The target was a Fido domain-containing protein from Sulfolobaceae, possibly a single domain of a larger protein. Its binding site was mostly helical, combining hydrophobic side chains with polar and charged ones, several of them acidic.

Target sequence: MENKLMQILEGLLNEFEKWRSRESDRVPTIIQIHDSITRNDPNTERGIVNLDTIGITIYSAIENLSLYHDISRSLAVLTYRLITSHPFVDANKRTAFVLLLDILYELFDKEIPQDLEEELIKTLAEVADNPPEEDEYAINKIRETIRQIIEG

The starting design was a helical minibinder of 92 residues: SEENESMFQRFALRLLRRKARKLGLSPEAIAGAVEALRKAVADPENQEEIADDFYEKYKDDPNAREIYKGQKKSAKAGGGYSFFFNDATKNL

Structure prediction before any mutation:
């Protein structure tokens, strides 16, 4: 499962970098998710604040997976940093949530229990609305919920 | 083909199936909705026609109208998946 997550993360990084460098016209998964969320929501401003934070975020998740061998931590780092690095004008939390669900589906191909999905939504909303001074505190809260989803 | 579907497309089809089952569509109408979404992805310039074809075939299913409305909203926005993503994230 760790190797499969590494392949997914490396794929996400590679598609993003090829698109950034104009090597490929294929829109990266993260951009497709954000576009799908924002296209039909009149209350959401579309746009990008800083594309470079997306690559850095994916790389950080890869680095944490290589260093700690912890799937839940790698995904928590990905999700937390995507929210707090604020790559988009709007919908950073929603984009990070959908990306996390997409990856969990690819890894485990099972339904997420509704109570754990609701707990995840609550945790991500708290992080987005009141970013903590200590990154590790928020990462560990997200990591614990992801661990329960994986194991439960 | 399913072999060429991206991670994003597979997840979008998962969201569609979840919604269709929650709405109570028949198995035939669910399969039809999945096929319509695959066609819309393969032929994005004809998304409205694909949605209209779906509805003409399955309009006797009383729950197909809600899927059709979602298809038309997505087509007008230029993205065949957006309705299903908005529905999945509405509580965030």
């Amino acid at each position: 499962m760790e190797n499969k997550l590494m392949q997914i993360l490396e794929g996400l990084l590679n598609e993003f970098e090829k698109w950034r460098s104009r090597e490929s016209d294929r829109v990266p998964t993260i951009i497709q998710i954000h576009d799908s969320i924002t296209r039909n929501d009149p209350n959401t401003e579309r746009g990008i604040v800083n594309l470079d934070t997306i690559g850095i975020t994916i790389y950080s998740a890869i680095e944490n997976l290589s260093l700690y061998h912890d799937i839940s931590r790698s995904l928590a780092v990905l999700t937390y940093r995507l929210i707090t690095s604020h790559p988009f004008v709007d919908a950073n939390k929603r984009t990070a949530f959908v990306l996390l669900l997409d990856i969990l589906y690819e890894l485990f191909d099972k339904e997420i229990p509704q109570d754990l999905e609701e707990e995840l939504i609550k945790t991500l909303a708290e992080v987005a609305d009141n970013p903590p001074e200590e990154d590790e505190y928020a990462i560990n809260k997200i990591r614990e919920t992801i661990r329960q989803i994986i194991e439960g | 083909s399913e072999e060429n579907e991206s991670m994003f497309q597979r997840f979008a089809l998962r969201l569609l199936r979840r919604k269709a089952r929650k709405l109570g569509l028949s198995p035939e109408a669910i399969a039809g909705a999945v096929e319509a979404l695959r066609k819309a992805v393969a032929d994005p310039e004809n998304q409205e026609e694909i949605a209209d074809d779906f509805y003409e075939k399955y309009k006797d299913d009383p729950n197909a109208r809600e899927i059709y409305k979602g298809q038309k909203k997505s087509a007008k926005a230029g993205g065949g998946y957006s309705f299903f993503f908005n529905d999945a994230t509405k509580n965030l």

From binder helix 1, Met7, Phe8 and Phe11 lay against a target surface including Ile33, Val98, Leu101 and Asp102, while Arg10 and Arg14 formed salt bridges to target Glu106 and Glu111. Binder Ala77, in helix 4, met target Arg39. Helix 5 and the terminal Leu92 covered a stretch from target Ser36 to Phe97 and Ile121.

All structures and binding changes here came from a model's assessment of each interface, not from measurement. Each variant carried substitutions in the binder and was compared with the template, the best design up to that point.

The first variant combined F83I and N86D in helix 5, and predicted affinity was essentially unchanged. Phe83 had only brushed target Asn40, and Asn86 had lain loosely beside target Ser36, Ile37, Asn40 and Asp41. Neither replacement kept a steady contact, which suggested that these marginal interactions contributed little.

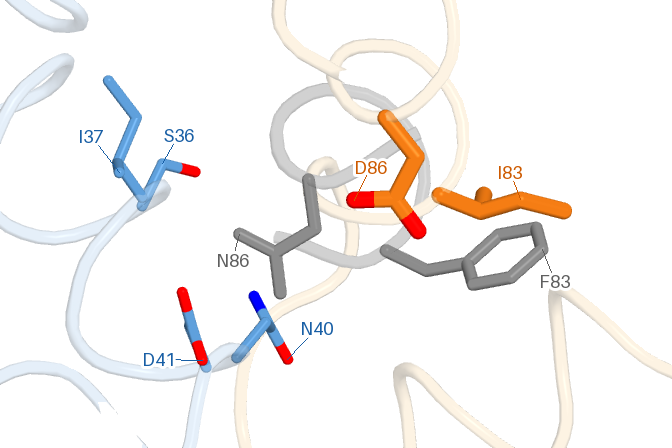
F83I and N86D are shown near target Ser36, Ile37, Asn40 and Asp41, with old side chains gray, new ones orange and target residues blue. Each close-up shows one of several predicted models, with close polar atoms joined by dashes; the text follows the consensus of the predictions, so the two can differ.

F83S with F85Y, in the same helix, was predicted to destabilize the complex. Ser83 lost the light contact with target Asn40, while Tyr85 retained the packing on target Ser36 and Val98 and added Ile33. A hydroxyl can be costly to bury among nonpolar groups, but the contacts alone did not explain the decline or assign it to either substitution.

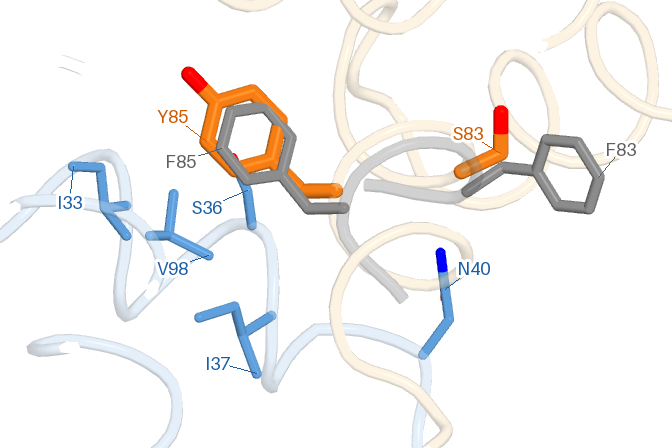
F85Y and F83S are shown with target Ile33, Ser36, Asn40 and Val98.

The helix 4 variant carrying N63Q and A77S was expected to be a weaker binder. Position 63 had no steady target contact in either form. Ser77 preserved the backbone hydrogen bond and packing to target Arg39 but lost Asn40. Elsewhere, binder Met7 reached target Ile8, and binder Arg14 lost its salt bridge to Glu111. The more polar serine may have suited the site less well, though it was not tested alone.

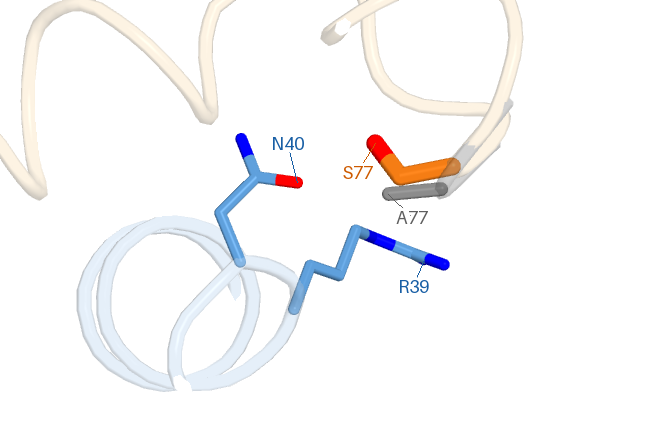
A77S is shown beside target Arg39 and Asn40.

F85V left predicted affinity about where it was. The smaller valine still touched target Ser36 but no longer reached Val98. Again, binder Met7 gained target Ile8 and binder Arg14 lost its bridge to Glu111. An aromatic ring at position 85 therefore seemed dispensable in this template.

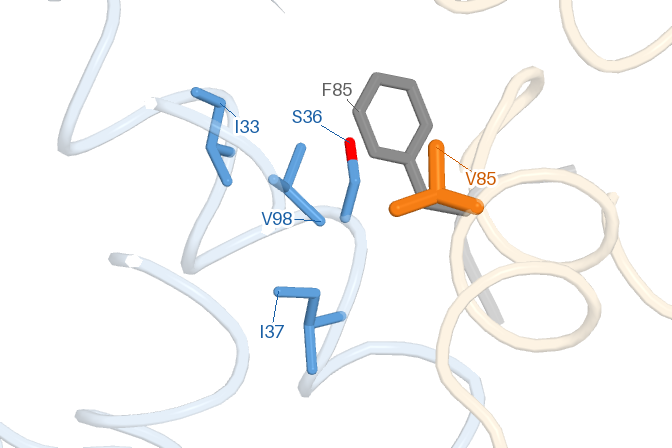
F85V is shown with target Ile33, Ser36, Ile37 and Val98.

Predicted affinity was lower with L92A, at the binder's C terminus. Leucine had contacted target Lys93, Arg94, Phe97 and Ile121, whereas alanine reached only Arg94 and Phe97. Binder Thr89 also lost its contact with Arg94. Contacts shifted along helix 1, where binder Arg18 replaced Arg14 as the partner of target Glu111, but the simplest interpretation was that a methyl group covered too little of the surface that leucine had buried.

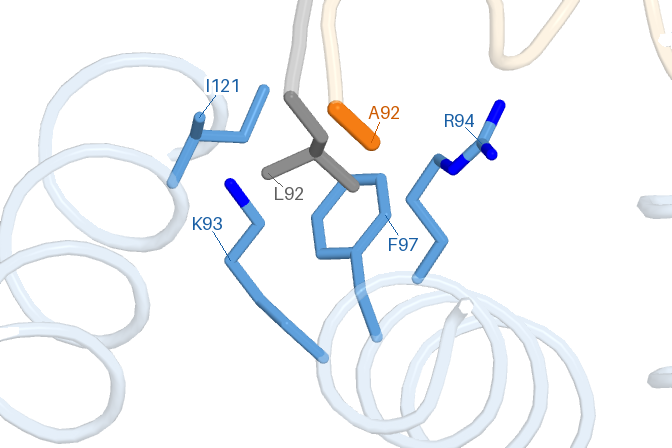
L92A is shown against target Lys93, Arg94, Phe97 and Ile121.

Together, F11K in helix 1 and N86T in helix 5 were predicted to destabilize the complex severely. Phe11 had rested on target Val98, Leu101 and Asp102, while Asn86 had been peripheral. The variant could not be placed reliably on the target, so its contacts were unknown. Putting a charge against two aliphatic side chains was a plausible cause, although a contribution from N86T could not be excluded.

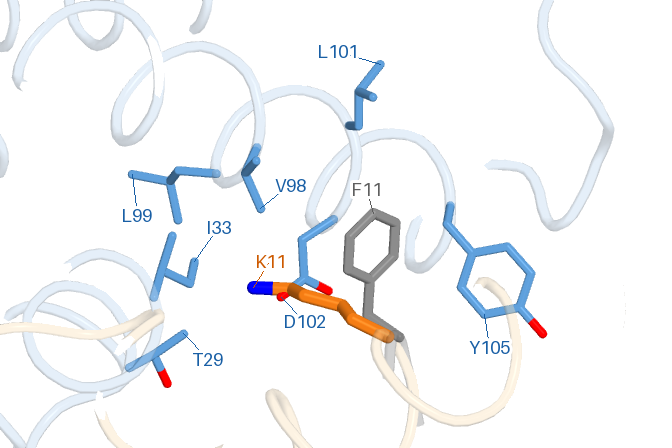
F11K is overlaid on the template's pose, near target Val98, Leu101, Asp102 and Tyr105.

The F8L variant was expected to be a stronger binder. In helix 1, Leu8 kept the phenylalanine's contacts with target Gln32 and Ile33 but gave up Ser36. Meanwhile, binder Ser82 gained a hydrogen bond to the backbone of that serine, and binder Met7 reached target Ile8. The smaller hydrophobic side chain may have let its neighbors settle more favorably. This variant became the template.

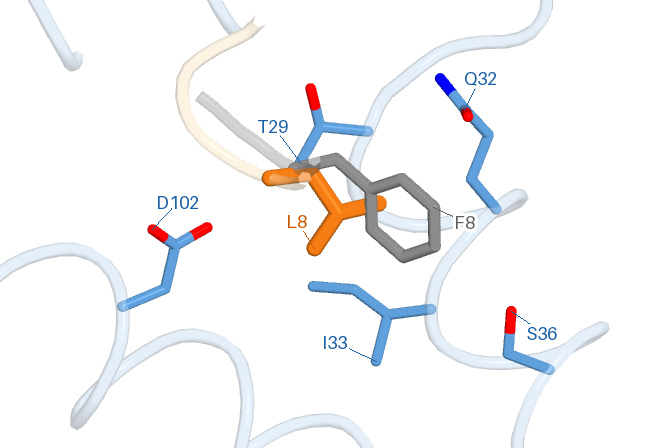
F8L is shown with target Thr29, Gln32, Ile33 and Ser36.

R14K, farther along helix 1, made no appreciable difference to predicted affinity. In the new template, Arg14 lay against target Tyr105 and formed a salt bridge with Asp109. Lysine kept the packing and exchanged the bridge for a hydrogen bond to the Tyr105 backbone, while binder Arg18 came against target Glu111. Either long, basic side chain appeared acceptable, and the template stayed as it was.

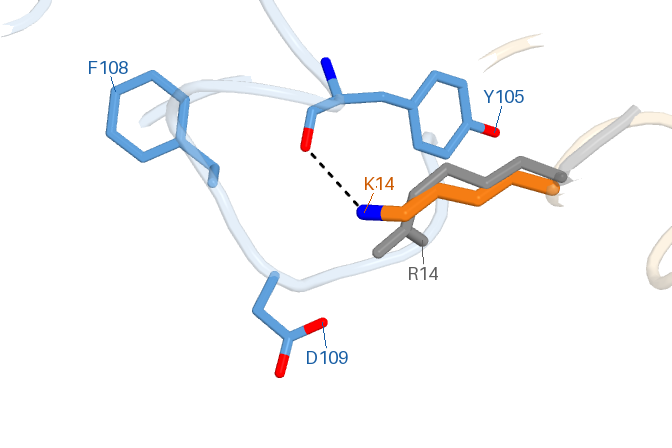
R14K is shown beside target Tyr105, Phe108 and Asp109.

With M7F, also in helix 1, predicted affinity was lower. Both side chains contacted target Asp102 and Glu106, but phenylalanine lost target Ile8 and met Thr29 and Ile103 instead. Touching more residues did not ensure a better fit, and flexible, unbranched methionine may have followed this surface better than a rigid ring.

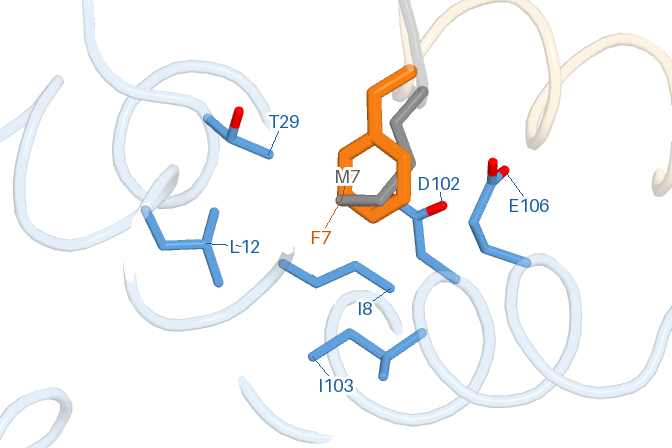
M7F is shown among target Ile8, Thr29, Asp102, Ile103 and Glu106.

A variant with M7L and Q47R was expected to be a much weaker binder. Leu7 likewise kept target Asp102 and Glu106 and lost Ile8, while position 47, in helix 3, had no steady target contact before or after. This was consistent with a preference for methionine's reach, but one lost contact hardly explained so large a decline, and Q47R may have acted indirectly.

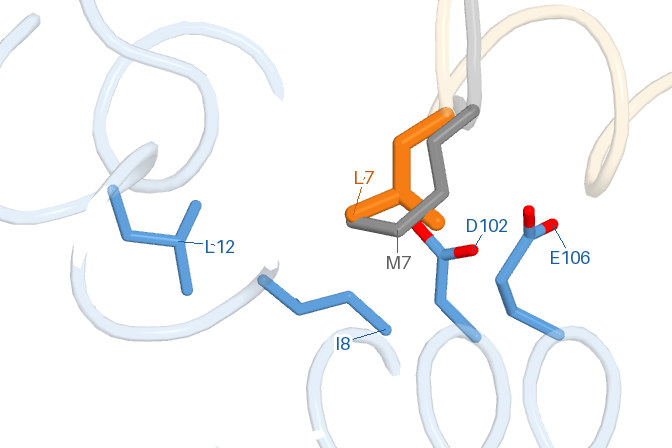
M7L is shown with target Ile8, Leu12, Asp102 and Glu106.

K73L and A77I, both in helix 4, gave a far lower predicted affinity. Position 73 still only grazed target Asn40, and Ile77 met target Arg39 and Asn40 just as alanine had. The contacts offered no explanation, although a bulky, branched residue may have been awkward so close to this polar part of the target.

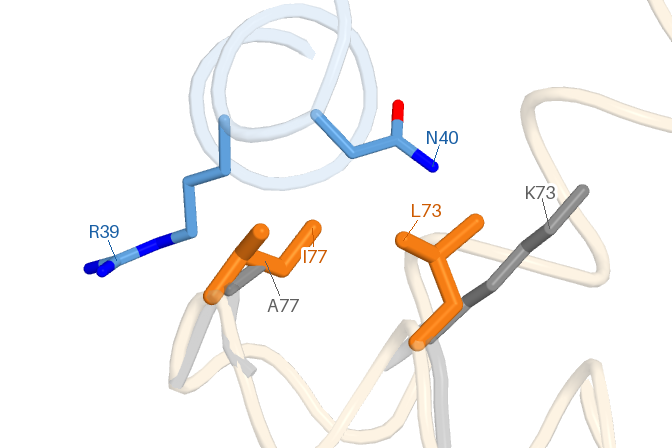
A77I and K73L are shown near target Arg39 and Asn40.

A88L, in helix 5, was predicted to stabilize the complex. Alanine had scarcely reached target Phe97 and Glu117, whereas leucine settled against target Phe97 and Leu101. The longer side chain probably buried hydrophobic surface that had been poorly covered. A88L joined F8L in the template.

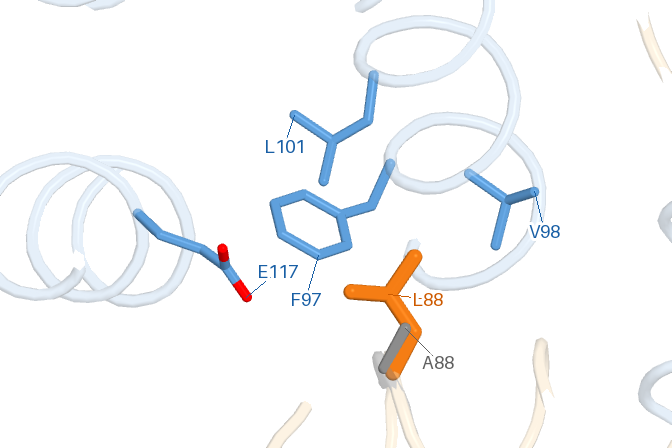
A88L is shown with target Phe97, Val98, Leu101 and Glu117.

Predicted affinity was much lower when L8K and F11L were combined in helix 1. Leu8 had contacted target Thr29, Gln32 and Ile33, and Phe11 had covered target Val98, Leu101, Asp102 and Tyr105. No trustworthy arrangement of the new complex emerged. A charge beside Ile33, the loss of the broad aromatic ring, or both could have been responsible.

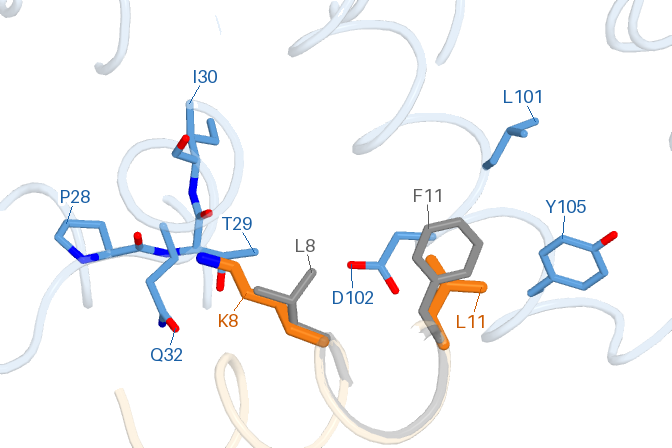
F11L and L8K are overlaid on the template's pose, near target Thr29, Gln32, Leu101, Asp102 and Tyr105.

R14K returned alongside G79Y, and this variant was expected to be a stronger binder. Lys14 kept target Tyr105 and the salt bridge to Asp109, but lacked the arginine's bridge to Glu111. In the binder loop between helices 4 and 5, Gly79 had made no steady contact. Tyrosine there lay across target Asp35, Ser36 and Arg39 and hydrogen-bonded to Asp35, although binder Phe85 lost target Ile33. Since R14K alone had been neutral in an earlier template, the tyrosine was the likelier source of the gain. Both substitutions were carried forward.

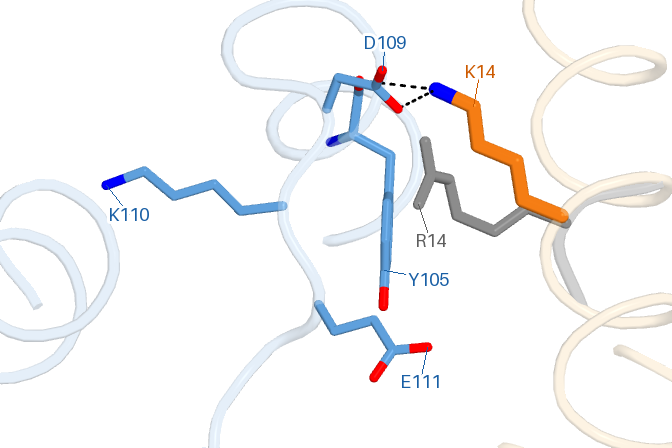
R14K is shown with target Tyr105, Asp109, Lys110 and Glu111.

The combination of G80A in that loop and F84L in helix 5 was predicted to stabilize the complex. Neither position made steady target contact before or after, though binder Phe85 regained target Ile33. Any explanation was therefore indirect: alanine may have restricted the loop, or leucine may have adjusted packing within the binder. Both entered the template.

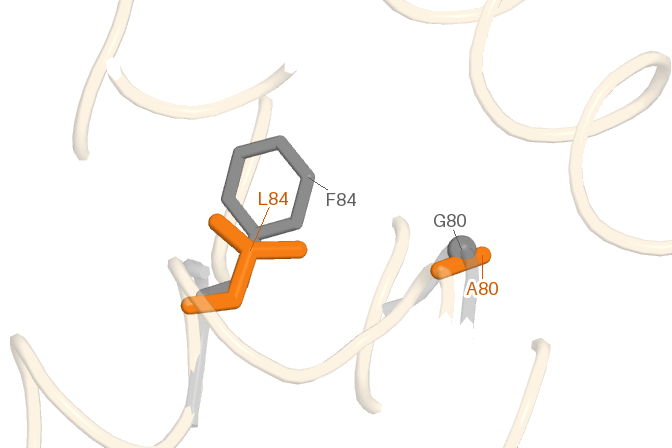
G80A and F84L are shown, with no target residue close enough to be drawn.

S82T with L88H, both in helix 5, was predicted to destabilize the complex greatly. Thr82 preserved the hydrogen bond to the backbone of target Ser36. His88, however, only skimmed target Phe97, Leu101, Glu117 and Ile121, where leucine had packed against the first two. A polar imidazole plausibly suited this patch poorly, in keeping with the A88L result, although the two substitutions were not separated.

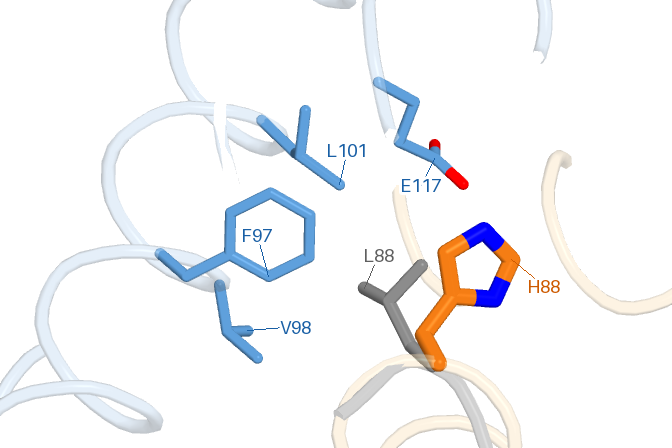
L88H is shown beside target Phe97, Val98, Leu101 and Glu117.

The helix 1 substitutions F11W and R18V were expected to produce a far weaker binder. Trp11 retained target Leu101, Asp102 and Tyr105 and added Val98. Val18 still touched target Glu111 but lost the arginine's hydrogen bond to Tyr105 and salt bridge to Glu117. Binder Lys14 also lost its polar links to target Tyr105 and Asp109. The larger ring may have disturbed the helix's position, or the combined loss of polar contacts may have been too costly.

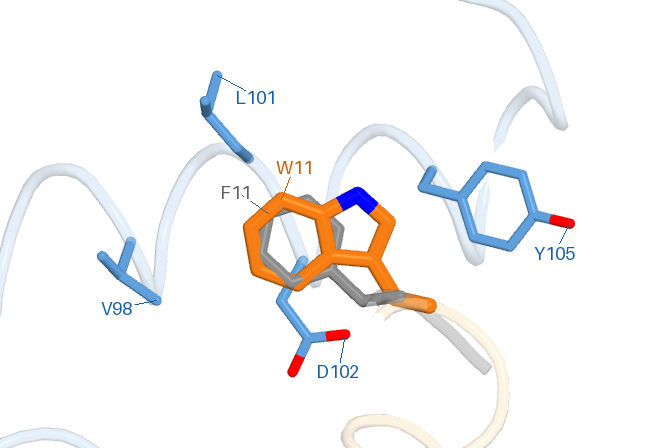
F11W is shown against target Val98, Leu101, Asp102 and Tyr105.

With R18N alone, predicted affinity was about the same. Asparagine replaced the arginine's contacts with a hydrogen bond to target Glu111, and binder Lys14 lost its hydrogen bond to the backbone of target Tyr105. The bridge to target Glu117 thus seemed dispensable. This cast suspicion on Trp11 in the preceding variant, without clearing the nonpolar Val18. The template kept Arg18.

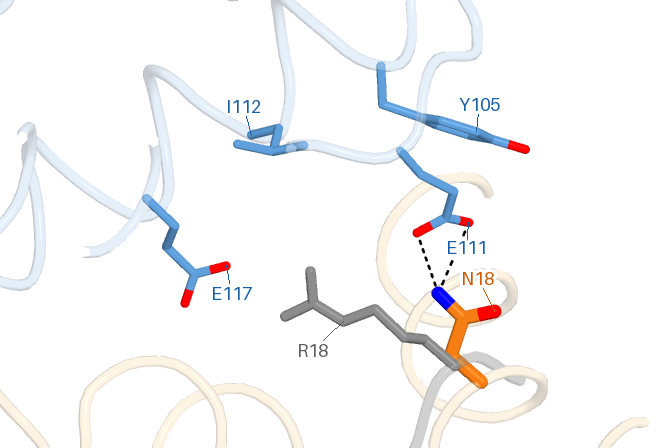
R18N is shown with target Tyr105, Glu111, Ile112 and Glu117.

The best design overall carried F8L, R14K, G79Y, G80A, F84L and A88L. Its interface was modelled with confidence, and its predicted affinity was far higher than that of the starting design.

Final sequence: SEENESMLQRFALKLLRRKARKLGLSPEAIAGAVEALRKAVADPENQEEIADDFYEKYKDDPNAREIYKGQKKSAKAGYAYSFLFNDLTKNL

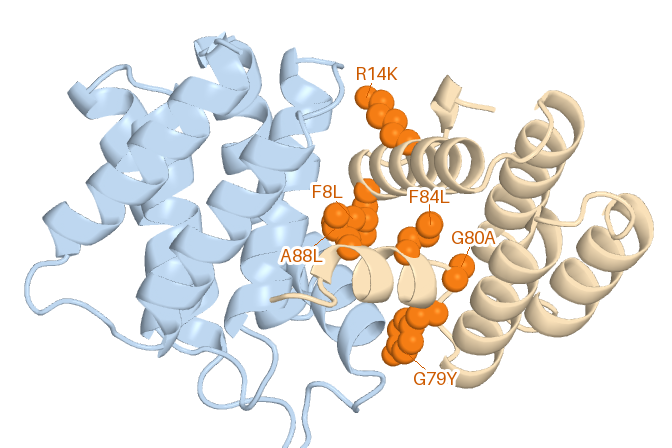
The whole final complex is shown with the target pale blue, the binder pale orange and the side chains that differ from the start as orange spheres.

Overall, the predictions favored well-fitted hydrophobic side chains on two binder helices. On helix 1, these were flexible Met7 reaching target Ile8, Leu8 against target Ile33, and Phe11 over target Leu101 and Tyr105. On helix 5 and just beyond it, Leu88 and Leu92 covered the surface around target Phe97, each outperforming alanine, while position 85 tolerated valine in the starting design.

Around this core, the favored design placed Tyr79 across target Asp35, Ser36 and Arg39, kept a small Ala77, and hydrogen-bonded Ser82 to the target backbone. Basic residues at binder positions 10 and 14 faced target Glu106 and Asp109, and position 18 accepted either arginine or asparagine. Binder Ala80 and Leu84 were favored as a pair despite lacking steady target contacts.

The predictions argued most directly against phenylalanine at binder position 7 and alanine at 92. With less certainty, because the evidence came from paired substitutions, they also argued against lysine at 8 or 11, histidine at 88, leucine at 7, tyrosine at 85, and changing the size of Phe11 or Ala77.